# Interface mutations in a minibinder against bacterial thymidylate synthase

Target, bacterial thymidylate synthase: MVPAEVGHQPPHSKVGDGGVGVRLFEGETANEAWSKAATAFLVEGEAQGQASRAGSTCEILHAVLSIRNPLERWVLAREPAINPAFAIAETAWILAGRDDSALPNHWYPGLPSYTGPGERYHGAYGHRLRRRFGLDQLERAYLALRSNPDSRQVVLQIWDADLDMPDEEGRPASQDVPCNVLCMLKVRNGKLQWTQVMRSNDLFHGIPYNLVQFTTLQEVIAGWLGLEVGVYDHLSDSLHVYESDLAKARKFDEQLKIAPNTDSLRLSKAESDETFALLVARLDAMTKEHLTERRMREIVDEGDLPEAFQNVLRIAAADSARRRMWMRLSKEVALGCTNAALLQAWGRWVSRTGTR

Starting binder: MIDTESPKFKEFSKFRAKSDEEIIELLKEHLPKIRKLAEKQLEEGDLLASELLEKLADFVEDGEYEEALKLLLDLYFEEGYIVAKIIDVIKS

All structures and binding effects described here are computed predictions, not experimental measurements.

## Variant 1

Thr4→Phe/Lys55→Glu changes two binder residues: Thr4 lies against the target's Asp202, His205 and Tyr242, and Lys55 hydrogen-bonds to its Gly354 backbone. The variant is predicted to bind much more weakly and is dropped. Phe4 keeps a backbone hydrogen bond to Tyr242, while Glu55 leaves Gly354 for target Arg356. Glutamate cannot replace lysine as a hydrogen-bond donor, which may contribute.

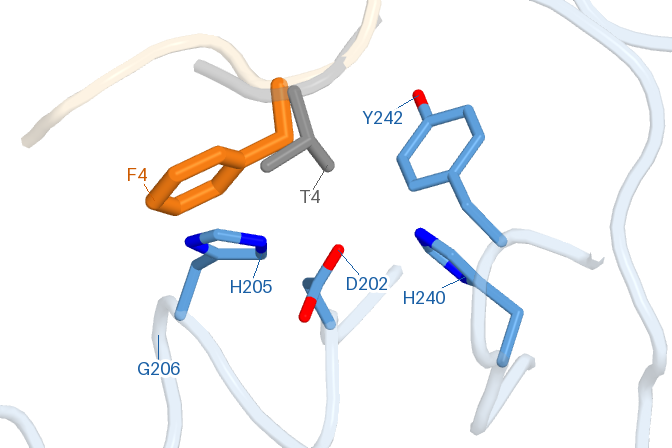
Thr4→Phe beside target Asp202, His205 and Tyr242, with the old side chain gray, the new one orange and target residues blue. Only one of the repeated predictions is pictured each time, with dashes for its possible hydrogen bonds; some don't hold up in repeat predictions, and the text doesn't count them.

## Variant 2

In Leu48→Lys/Glu51→Gln/Asp74→Glu, the original leucine touches target Arg323 and Met325, the glutamate touches Met325, and the aspartate pairs with Arg352. The calculation strongly disfavors the combination. The binder cannot be placed reliably, so contacts offer no explanation, though lysine near target arginines could be repelled.

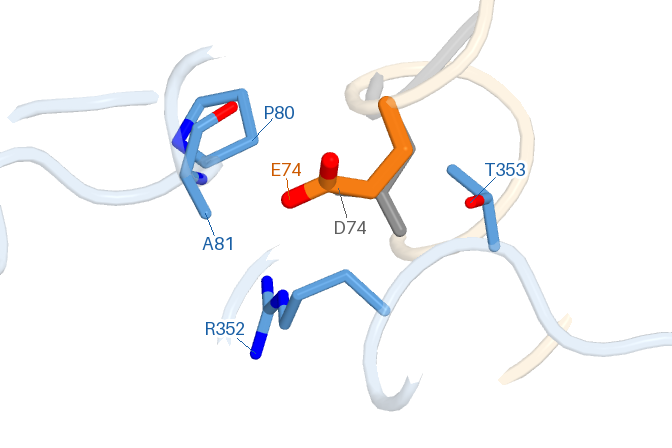
Asp74→Glu, overlaid on the baseline pose, near target Pro80, Arg352 and Thr353.

## Variant 3

Asp3→Asn/Leu47→Pro replaces an aspartate that skims target Gln175 and Asp176, and a leucine resting on target Met325. This comes out ahead in the prediction and becomes the baseline. Asn3 hydrogen-bonds to the Gln175 backbone, and Pro47 keeps Met325 while adding target Arg324. Putting a neutral donor in place of an acid near Asp176 plausibly helps, but neither mutation is tested alone.

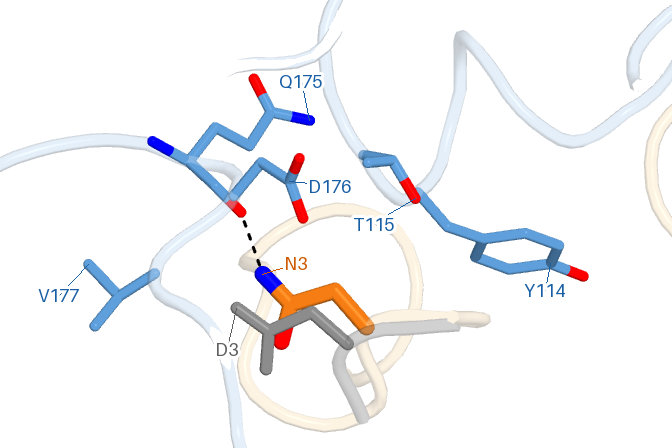
Asp3→Asn near target Tyr114, Gln175 and Asp176.

## Variant 4

Next comes Lys55→Glu/Phe77→Leu. Lys55 bonds to the target backbone at Thr353 and Gly354, while Phe77 nestles among target Arg78, Pro80, Phe204, His205 and Asp245. The pair is predicted to impair binding. Glu55 has no lasting partner, and Leu77 reaches only Pro80 and His205. Either the lost hydrogen bonds or the poorer filling could be responsible.

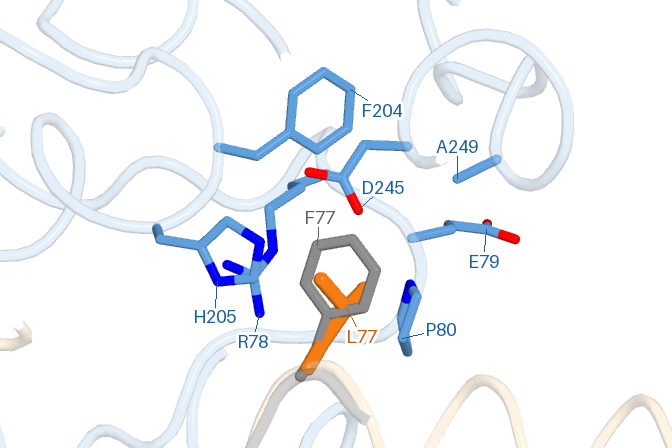
Phe77→Leu among target Arg78, Pro80, Phe204 and His205.

## Variant 5

Phe12→Ala/Phe77→Lys removes two binder rings, one against target Tyr114 and the other in the pocket around target Phe204. Predicted binding is essentially unchanged, and the baseline stays. Ala12 loses Tyr114, but Lys77 retains most of the pocket contacts and forms a salt bridge with target Asp245. Its long aliphatic stem may stand in for the ring.

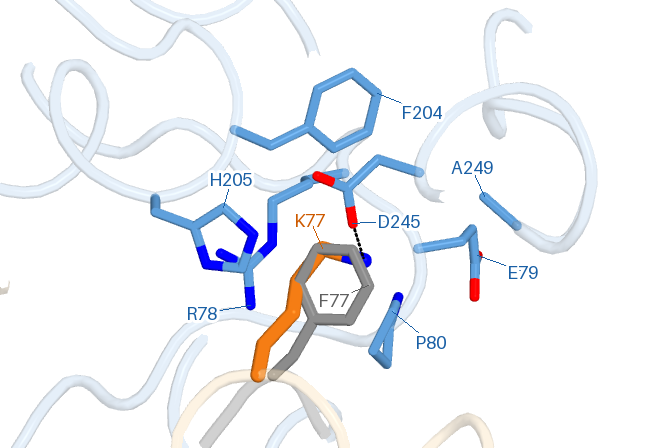
Phe77→Lys among target Pro80, Phe204, His205 and Asp245.

## Variant 6

Leu48→Arg/Asp74→Glu/Tyr81→Asn alters the leucine on target Arg323 and Met325, the aspartate paired with Arg352, and the tyrosine on Pro109 and Gly110. The prediction is level with the baseline, which is retained. All three new residues hydrogen-bond to the target backbone. However, Arg48 approaches target Arg322, which loses its salt bridge to binder Glu79, so gains and losses may cancel.

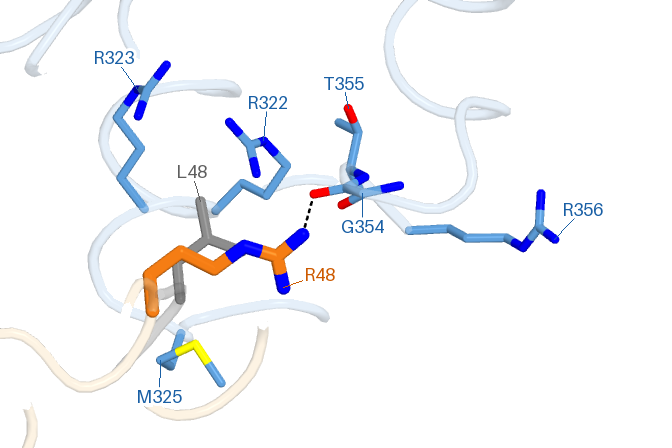
Leu48→Arg near target Arg322, Met325, Gly354 and Thr355.

## Variant 7

With Phe9→Asn/Arg16→Asn/Tyr81→Met, the contacts involved are Phe9's with target Tyr114, His205 and Tyr242, Arg16's salt bridge to target Asp245, and Tyr81's with target Pro109 and Gly110. The variant comes out behind in the prediction. Asn16 still bonds to Asp245 and Met81 still touches Gly110, but Asn9 hardly reaches the target. Lost aromatic packing is a likely cause, although binder Met1 and Asn3 also lose hydrogen bonds.

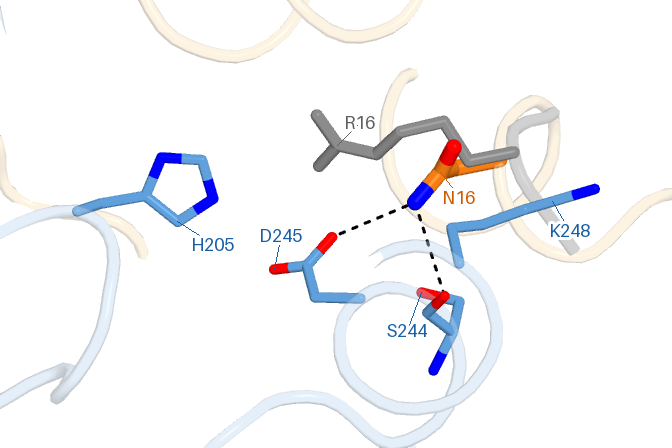
Arg16→Asn near target Ser244, Asp245 and Lys248.

## Variant 8

Asp20→Pro/Asp74→Asn/Glu79→Met removes three binder acids. On the target, the first grazes Lys248, the second pairs with Arg352, and the third bridges Arg322 and Arg323. The change is computed to be unfavorable. Asn74 holds Arg352 through hydrogen bonds, whereas Pro20 and Met79 make little or no contact. Depriving Arg322 and Arg323 of their countercharge is probably costly.

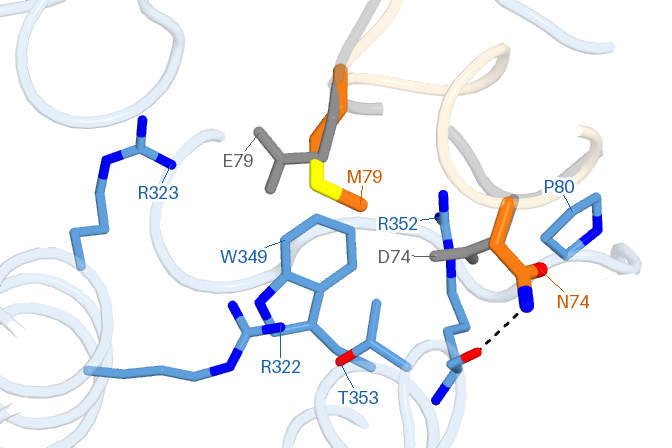
Asp74→Asn/Glu79→Met near target Arg322, Arg323 and Arg352.

## Variant 9

Arg16→Met/Glu51→Tyr exchanges the arginine paired with target Asp245 and the glutamate lying on target Met325. This variant is predicted to bind more tightly, and both mutations carry forward. Met16 only brushes target Lys248, but binder Tyr76 now hydrogen-bonds to Asp245, and binder Ser13 to target Ser244. Tyr51 spans target Met325 and Thr355. A ring may suit that methionine better than a carboxylate does, though the two mutations' effects cannot be separated.

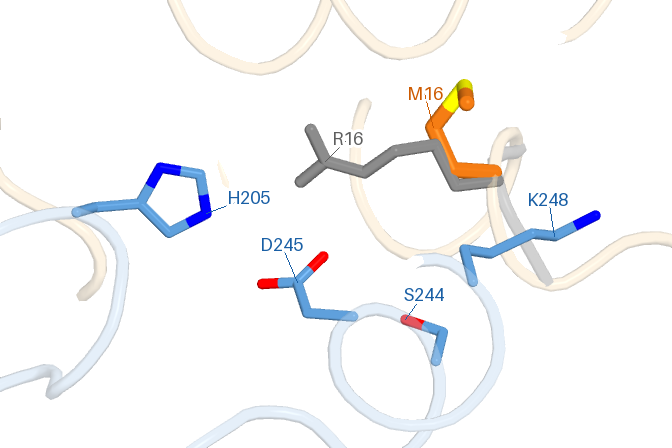
Arg16→Met near target Ser244, Asp245 and Lys248.

## Variant 10

In Ser13→Phe/Asp74→Tyr/Glu79→Gln, the serine starts against target Tyr242 and Ser244, and the two acids pair with target Arg352, Arg322 and Arg323. The combination falls far behind in the prediction. Both new rings find contacts, but the Ser244 hydrogen bond and those salt bridges disappear. As in variant 8, lost negative charge is a plausible cause, perhaps compounded here by bulk.

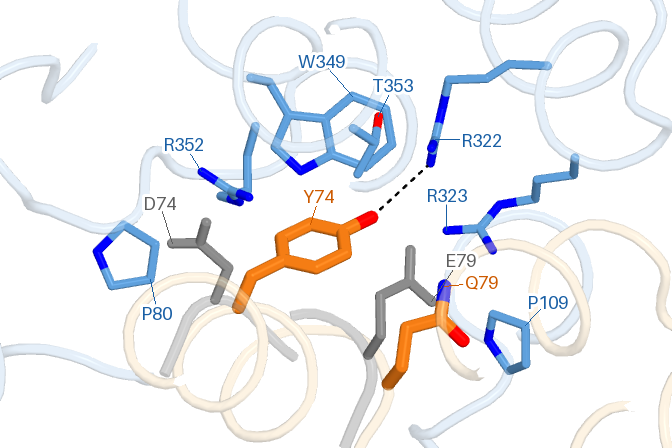
Asp74→Tyr/Glu79→Gln near target Arg322, Arg323, Trp349 and Arg352.

## Variant 11

Phe12→Leu/Asp74→Asn/Glu78→Asp changes the ring on target Tyr114, the acid on target Arg352, and a glutamate engaging target Arg78, Tyr209 and Trp349. It is favored by the calculation and becomes the baseline. Leu12 keeps Tyr114, Asn74 hydrogen-bonds to the Arg352 backbone, and Asp78 keeps the glutamate's partners while adding a salt bridge to Arg352. The charge at binder position 74 thus seems dispensable when positions 78 and 79 both remain acidic.

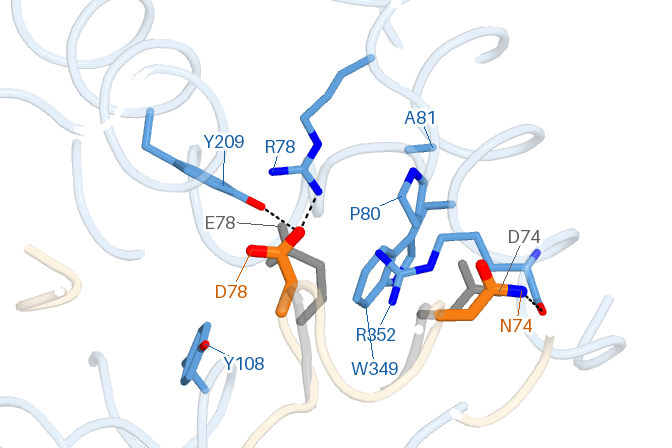
Asp74→Asn/Glu78→Asp among target Arg78, Tyr209, Trp349 and Arg352.

## Variant 12

Leu48→Val/Leu71→Ile replaces two helical leucines, the first against target Arg323 and Met325, the second against target Thr353. The calculation disfavors the pair. Val48 keeps both partners, but Ile71 largely withdraws from Thr353, and binder Asn74 and Phe77 lose backbone hydrogen bonds to target Arg352. Beta-branched side chains may fit these helices less well and shift their neighbors.

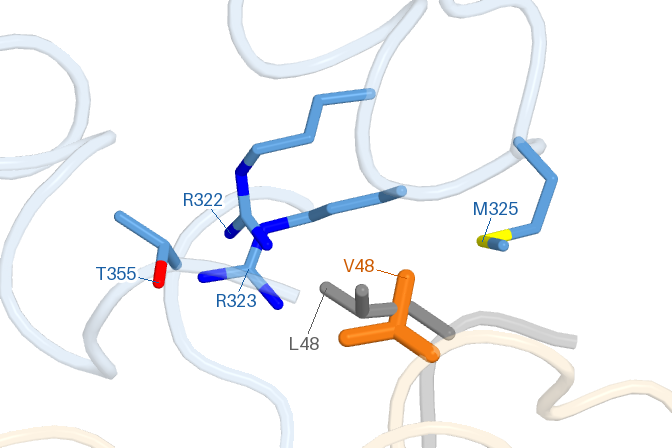
Leu48→Val near target Arg323 and Met325.

## Variant 13

Thr4→Phe/Ser13→Pro/Leu73→Ile affects the threonine on target Asp202 and His205, the serine on Tyr242 and Ser244, and the leucine on Lys248. The result is computed to be about neutral, so the baseline stands. Phe4 touches target His205 and Gly206, Pro13 bonds to Ser244 through its backbone, and Ile73 adds target Pro80. Phe4's tolerance here suggests that Lys55→Glu was the greater liability in variant 1, although the backgrounds differ.

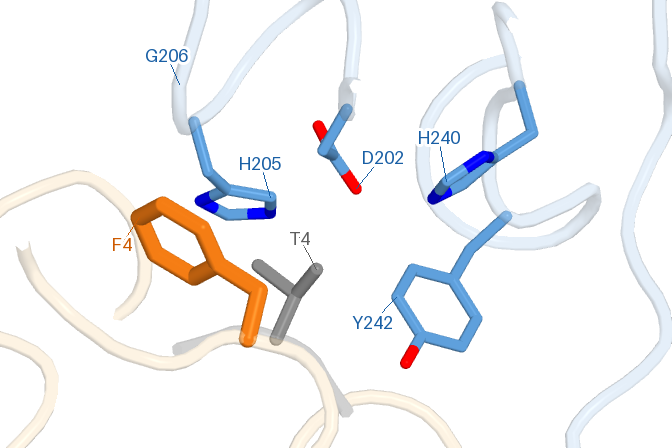
Thr4→Phe near target His205, Gly206 and Tyr242.

## What the target favors

Variant 11 is the best design and is predicted to bind far more tightly than the start. It carries Asp3→Asn/Phe12→Leu/Arg16→Met/Leu47→Pro/Glu51→Tyr/Asp74→Asn/Glu78→Asp.

Final binder: MINTESPKFKELSKFMAKSDEEIIELLKEHLPKIRKLAEKQLEEGDPLASYLLEKLADFVEDGEYEEALKLLLNLYFDEGYIVAKIIDVIKS

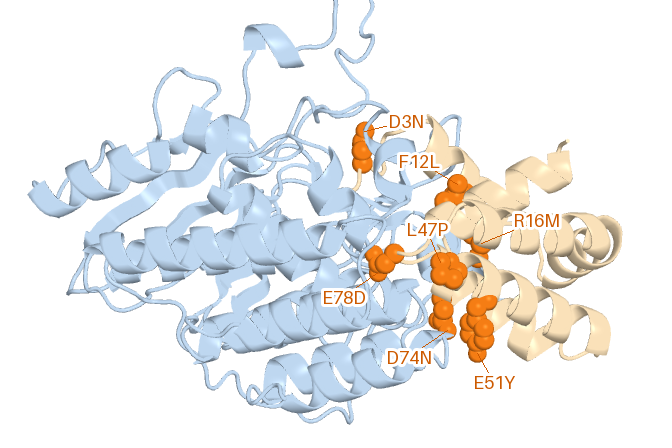
The final complex, with the target pale blue, the binder pale orange and side chains that differ from the start as orange spheres.

Since mutations always come in groups, individual preferences are inferred. The predictions favor acids at binder positions 78 and 79, facing target Arg78, Arg322, Arg323 and Arg352, and donors to the target backbone at 3, 55 and 74. They also favor an aromatic ring at 9 against target Tyr114, His205 and Tyr242, with Pro47, Leu48 and Tyr51 gathered around target Met325. Binder position 77 appears to need reach, from phenylalanine or lysine, whereas leucine suffices at 12 and position 16 needs no charge.

The predictions argue against neutralizing binder Glu79, reversing the charge at 55, shrinking Phe9, or introducing beta-branched residues at 48 and 71 together.